The target is an Lrp/AsnC family transcriptional regulator from Pectinatus: MDNLDIKILYLLKENSRITIKEISKKINLTAPAVKSRINKLVESKLIESFTIKISRSLEKRNLIAFITLFMKTTAHAQLQHFLKNNICVVEAYRISGQGCYLIKVIYENDDELVAFLNNISLYGTHQINTTIEQVK

The starting binder is a nanobody, numbered sequentially along its chain rather than by an antibody scheme: DVQLVESGGGLVQPGGSLRLSCAASESIFSDEQMAWYRQGPGEQRELVAVIDDEEDTLYADSVKGRFTISRDNAKNMVYLLMSNLRPEDTAVYYCNRLGPSPWGQGTQVTVSS

Folding the sequences together gives this model.
């Protein structure tokens, strides 16, 4: 991966609808060369996916909470499998301190949040912070 | 949609046993984590037992040593063997995947003399 590939990545990161023509003008490459480089970045998984960000007002699950989980068991593999496959979990990290996880969840209402907390209840105790306002 | 149908509930005396069954309408894939929940009168639904794809189990403290969760993937079945039942175990019991999923109707367990 060279400096031109890096420039292509940043242009796409700013605006994924940027055209190949616009990229080629900005970095002084032919359109076929830009296309070839993008294809290689996708094939090598240096570009992992193309996706969109939808307004949270349109999404069913638009409330955010952060959960710190303190493990009382050694069942890390079972918990990690659950977190990886749960639709409410946006991000999950094993953090410093033995058996601790920080989990970002999205949810629709209090019943859904309570259900999520119930589903992790056998692994340990938790602290929860619901969000008041997103600043960035 | 996979439908889960619970059965095997009933009226039992304290100290008795029941075996609950959960039948899935479609194949339960080997990587799914399955669970039993219960909801007593006026209570929130609580997680009782979990079994993962490697058949490792976890139990709520209130049922540990008395209840046994098991699975038979070839038959698309999950079971809950309940022994030494107490009046406090009276509830509607639900089987589900561990996570947000539609609930079945459940099966009523009543422990009363």
């Amino acid at each position: 991966m060279d400096n031109l590939d890096i420039k292509i990545l940043y242009l796409l990161k700013e605006n994924s609808r940027i055209t190949i023509k616009e990229i080629s003008k900005k970095i002084n490459l032919t359109a076929p060369a830009v296309k070839s480089r993008i294809n290689k970045l996708v094939e090598s998984k240096l570009i992992e996916s193309f996706t969109i960000k939808i307004s949270r007002s349109l999404e069913k699950r638009n409330l955010i909470a952060f959960i710190t989980l303190f493990m009382k068991t050694t069942a890390h593999a079972q918990l990690q499998h659950f977190l990886k496959n749960n639709i409410c979990v946006v991000e999950a990290y094993r953090i410093s301190g033995q058996g601790c996880y920080l989990i970002k969840v999205i949810y629709e209402n209090d019943d859904e949040l309570v259900a999520f907390l119930n589903n992790i209840s056998l692994y340990g105790t938790h602290q929860i912070n619901t969000t008041i306002e997103q600043v960035k | 949609d996979v439908q889960l149908v619970e059965s095997g509930g009933g009226l039992v005396q304290p100290g008795g046993s029941l075996r609950l069954s959960c039948a899935a309408s479609e194949s339960i894939f080997s990587d799914e984590q399955m669970a039993w929940y219960r909801q007593g009168p006026g209570e929130q639904r609580e997680l009782v037992a979990v079994i993962d794809d490697e058949e490792d189990t976890l139990y709520a403290d209130s049922v540990k040593g008395r209840f046994t969760i098991s699975r038979d993937n070839a038959k698309n079945m999950v079971y809950l063997l309940m022994s030494n039942l107490r009046p406090e175990d009276t509830a509607v019991y639900y089987c589900n995947r561990l996570g947000p999923s539609p609930w079945g109707q459940g099966t009523q367990v009543t422990v009363s003399s």

The site is largely helical, with the target's Gln78, His81 and Phe82 on one stretch and Asn118, Asn119, Leu122 and Tyr123 on another. The binder's CDR1 and CDR2 meet the first stretch, framework residues and CDR2 meet the second, and CDR3 spans the two. All structures and binding effects described here are computed predictions, not experimental results.

The first step, D56E in CDR2, is predicted to strengthen binding. Both residues hydrogen-bond through their backbone to the target's Gln78, while the binder's Gln33 loses a bond to the backbone of the target's Phe82. Glutamate keeps the charge and adds reach, but these contacts do not explain the gain. The variant becomes the template, the best design so far and the basis for the next mutation.

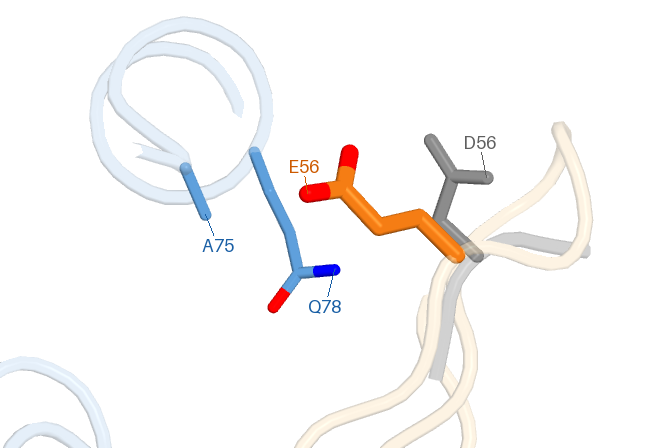
D56E beside the target's Ala75 and Gln78, with the old side chain gray, the new one orange and target residues blue. These views use one predicted model apiece and draw its polar contacts as dashes; only those that persist from model to model count as bonds in the text.

Pairing D52F in CDR2 with L98M in CDR3 scores far below the template. Asp52 hydrogen-bonds to the target's Gln78, and Leu98 rests against the target's Phe82 and Asn119; the variant cannot be placed reliably. Phenylalanine has no polar group to keep the bond, though either mutation could be responsible.

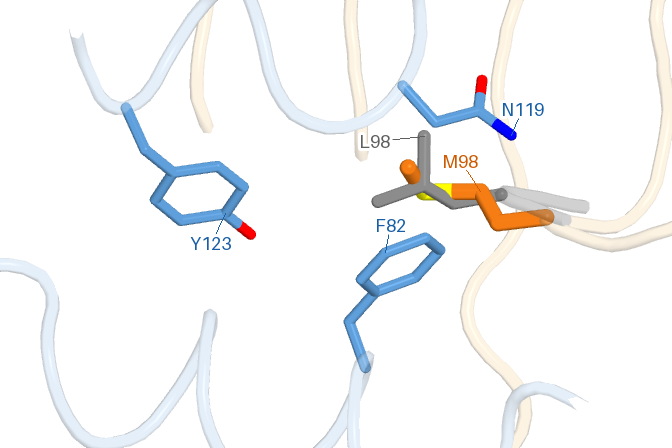
L98M with the target's Phe82, Asn119 and Tyr123.

E56N is predicted to diminish binding and leaves the binding mode uncertain. Asparagine could in principle make the same backbone bond to the target's Gln78. Since it resembles the original aspartate in size, the missing negative charge may matter along with the shorter reach. Glu56 stays.

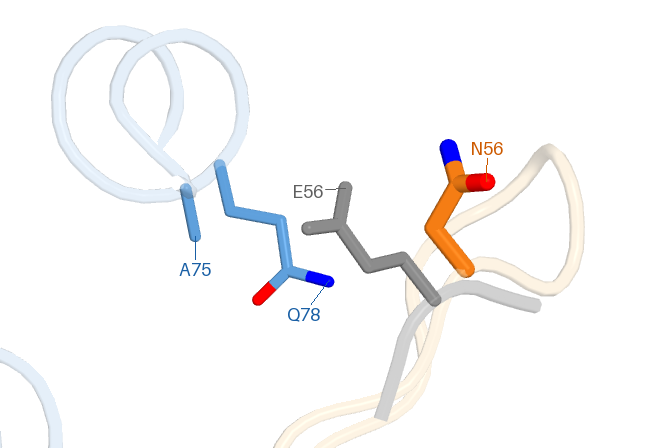
E56N near the target's Ala75 and Gln78.

With L58F in CDR2, the design is expected to be a much weaker binder. Leu58 nestles among the target's Thr73, Leu122 and Tyr123, and no dependable arrangement emerges with phenylalanine. The ring is hydrophobic too, but perhaps too broad and rigid for the space.

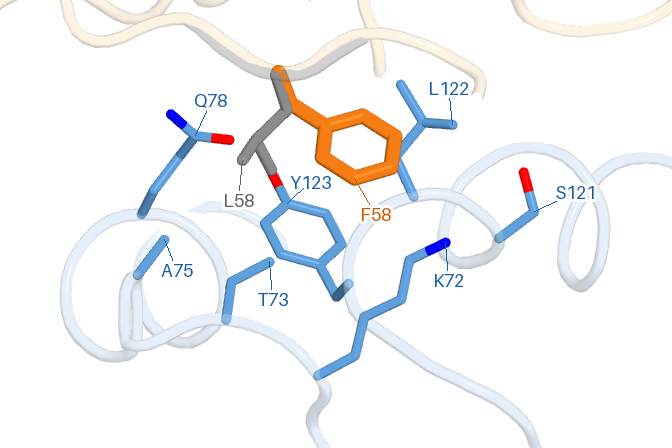
L58F laid onto the earlier pose, near the target's Thr73, Leu122 and Tyr123.

L58Y likewise scores far below the template, with no settled orientation. Tyrosine brings a similar ring to the same three target residues, and its hydroxyl apparently offers no compensation. Leucine is retained.

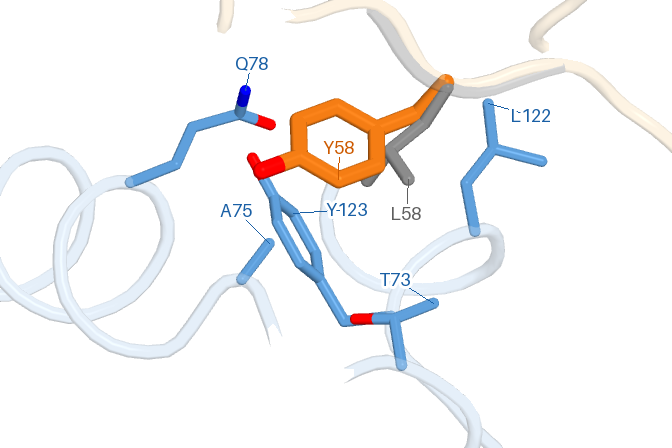
L58Y overlaid on the earlier pose, with the target's Thr73, Leu122 and Tyr123.

In CDR1, D31L is predicted to weaken binding sharply. Asp31 only grazes the target's His81 in the template, so the contacts do little to explain why the variant's placement becomes unreliable. An exposed aspartate may suit the solvent, or the shape of the loop, better than leucine does.

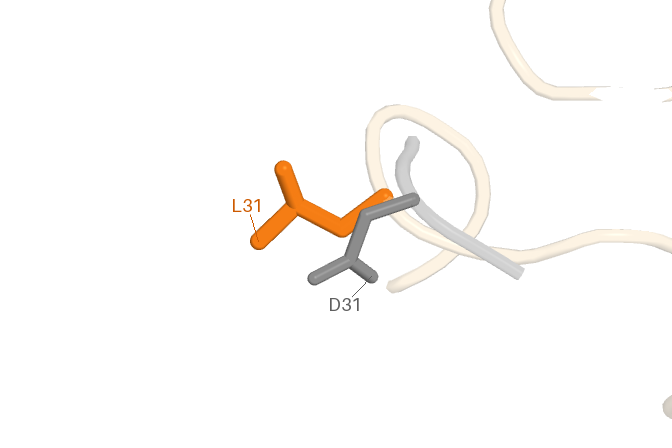
D31L, with no target residue close enough to be drawn.

The CDR3 pair L98E and P100L is expected to give a far weaker binder. Leu98 lies against the target's Phe82 and Asn119, and Pro100 brushes its Asn86 and Ile87; the new contacts cannot be read with confidence. A carboxylate beside an aromatic ring could be costly, but the two effects are not separated.

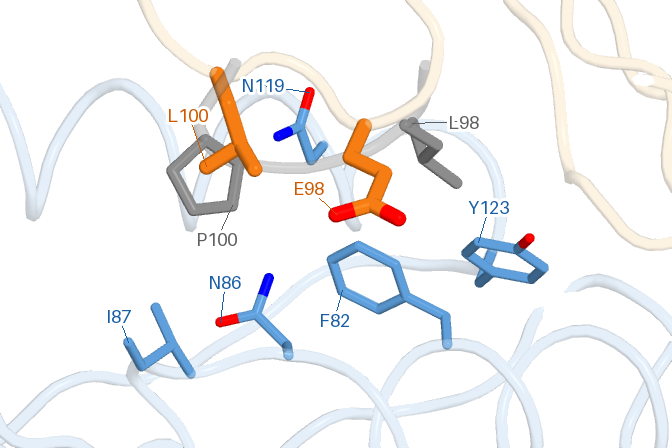
L98E and P100L on the earlier pose, with the target's Phe82, Asn86, Ile87 and Asn119.

L58K is predicted to diminish binding greatly, and the complex is again poorly defined. Lysine would bring a charge to the largely nonpolar surface that leucine covers on the target's Leu122 and Tyr123. Together with the aromatic variants, this suggests a need for both modest size and hydrophobicity.

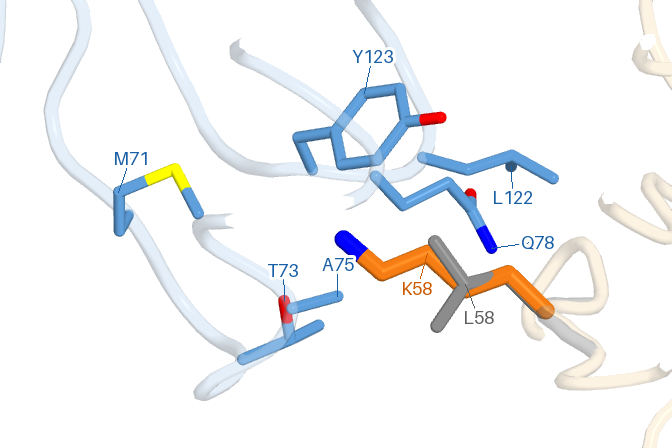
L58K laid onto the earlier pose, near the target's Thr73, Leu122 and Tyr123.

Next comes G99I in CDR3, which scores far below the template. Gly99 makes only glancing contact with the target's Phe82, Asn86 and Asn119, and the variant has no trustworthy fit. A β-branched, nonpolar side chain may constrain the loop or sit poorly among the target's amides.

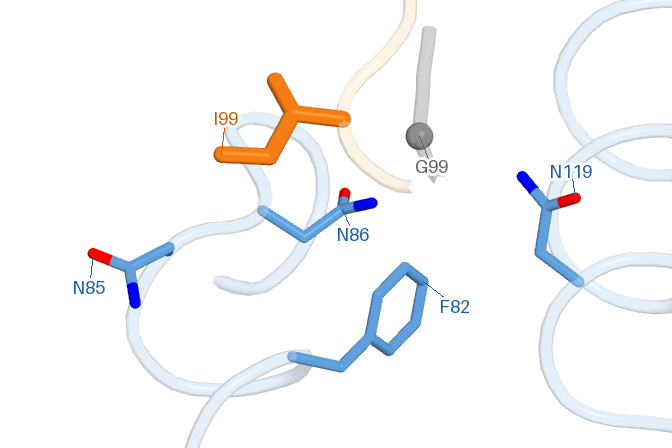
G99I overlaid on the earlier pose, with the target's Phe82, Asn85, Asn86 and Asn119.

Together, E56T and L98T are predicted to weaken binding severely. Both shorten side chains, one where the binder meets the target's Gln78 and one at its Phe82 and Asn119, and the first also removes a charge. With the resulting geometry uncertain, neither can be singled out, and the template still carries only D56E.

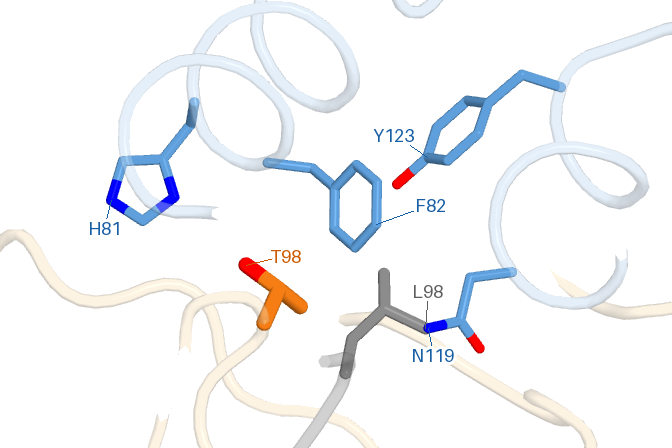
L98T with the target's His81, Phe82, Asn119 and Tyr123.

Combining L98Q with G99R is predicted to boost binding. Gln98 preserves leucine's contacts with the target's Phe82 and Asn119 and adds a hydrogen bond to the Asn119 backbone. Arg99 only skims the target's Asn85 and Asn86, and the binder's Gln33 comes away from Phe82. A neutral amide plausibly suits this mixed aromatic and polar patch, but the gain belongs to the pair. Both mutations enter the template.

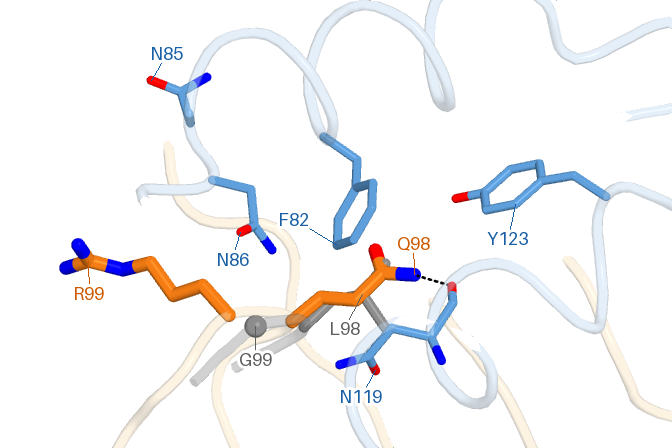
L98Q and G99R with the target's Phe82, Asn85, Asn86, Asn119 and Tyr123.

D52Y with D53E, both in CDR2, scores far below this template. Asp52 touches and hydrogen-bonds to the target's Gln78, whereas Asp53 has no consistent partner; the variant finds no convincing placement. An aromatic residue at 52 has now accompanied two large losses, which suggests crowding, although neither step isolates it.

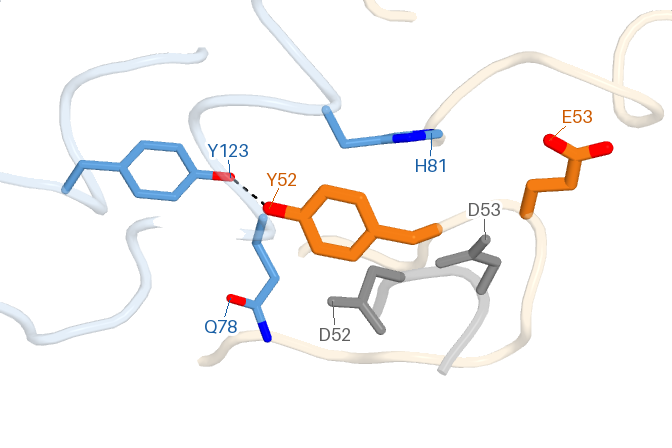
D52Y and D53E near the target's Gln78, His81 and Tyr123.

Q98E is expected to make a much weaker binder, and its orientation is unresolved. Glutamate has nearly the shape of glutamine, but it puts a charge beside the target's Phe82 and lacks the amide hydrogens that could bond to the Asn119 backbone. Chemistry rather than size is the likely cause, and Gln98 remains.

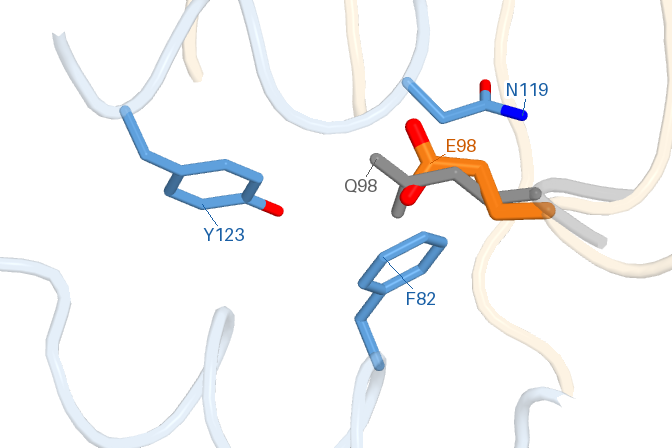
Q98E laid onto the earlier pose, with the target's Phe82, Asn119 and Tyr123.

At the next step, P100K in CDR3 is predicted to strengthen binding. Pro100 leans on the target's Ile87, whereas Lys100 just reaches its Asn85. The larger changes are in the framework, where Gln44 gains a hydrogen bond to the target's Asp111 and contact with Asp111 and Val114. Meanwhile the binder's Arg45 loses its backbone bond to the target's Asn118, Leu47 its packing against Asn118, and Tyr37 its packing against the target's Asn119. Replacing proline may free the loop and let the binder settle differently. Lys100 joins the template.

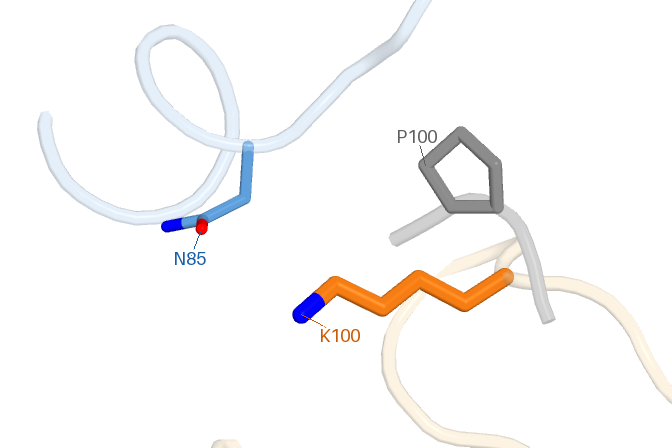
P100K beside the target's Asn85, with the old binder laid onto the new pose.

On this template, L58Y again scores far below its parent. Leu58 still sits against the target's Thr73, Leu122 and Tyr123, and tyrosine again yields no reliable fit. The CDR3 mutations seem not to have made room for a ring, so leucine stays.

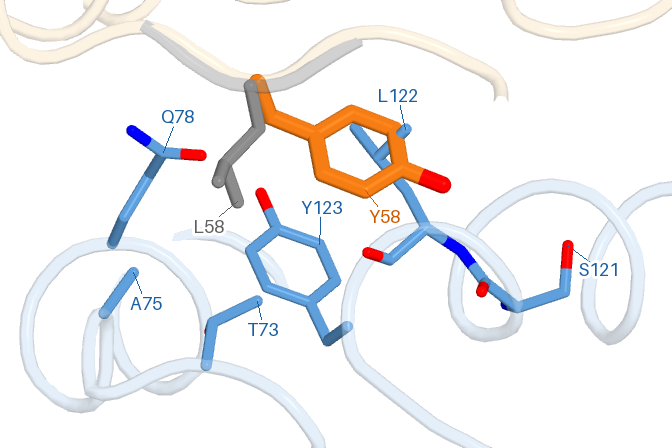
L58Y overlaid on the earlier pose, near the target's Thr73, Leu122 and Tyr123.

Q33L in CDR1 is predicted to diminish binding substantially. Leucine keeps glutamine's contacts with the target's Gln78 and His81 and also reaches Phe82, but cannot form its hydrogen bond to the Gln78 backbone. Elsewhere the binder's Val50 loses contact with the target's Leu122, and Gln98 loses bonds to the target's Asn119 and Tyr123. The polar anchor seems to matter more than added nonpolar contact, perhaps because it positions the rest of the interface.

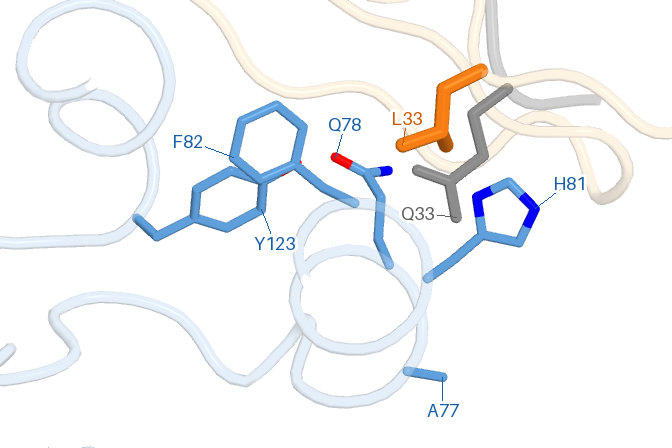
Q33L among the target's Ala77, Gln78, His81, Phe82 and Tyr123.

The best design overall carries D56E, L98Q, G99R and P100K. It is expected to be a much stronger binder than the starting nanobody, although its modelled interface is only moderately certain.

Its sequence is: DVQLVESGGGLVQPGGSLRLSCAASESIFSDEQMAWYRQGPGEQRELVAVIDDEEETLYADSVKGRFTISRDNAKNMVYLLMSNLRPEDTAVYYCNRQRKSPWGQGTQVTVSS

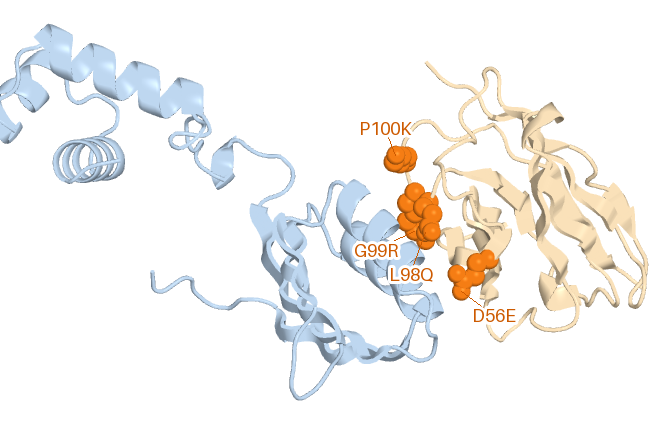
The final complex, with the target pale blue, the binder pale orange and the side chains that differ from the start as orange spheres.

For this target, the predictions favor a network of hydrogen bonds beside a compact hydrophobic contact. Around the target's Gln78, the binder is best served by an amide at 33 and a long acidic side chain at 56, with Asp52 supplying a further bond and Asp31 bonding through its backbone to the target's His81. Leucine is preferred at 58, against the target's Thr73, Leu122 and Tyr123, with the binder's Val50 also covering Leu122.

In CDR3, the favored combination is a neutral amide at 98 and long basic residues at 99 and 100. In the final model, Gln98 touches the target's Phe82 and bonds to Asn119 and Tyr123, while Arg99 bonds to the target's Asn118, Asn119 and Ala115 backbone. Lys100 probably acts indirectly. The framework adds links that no mutation tests: binder Tyr37 to target Asn119, Gln44 to Asp111, the Leu47 backbone to Asn118, and a salt bridge from Asp61 to Lys72.

The predictions argue against rings or lysine at 58, a negative charge at 98, asparagine at 56, leucine at 31 or 33, isoleucine at 99 and, less certainly, aromatics at 52. At the positions tried, they favor preserving polar anchors over adding hydrophobic bulk.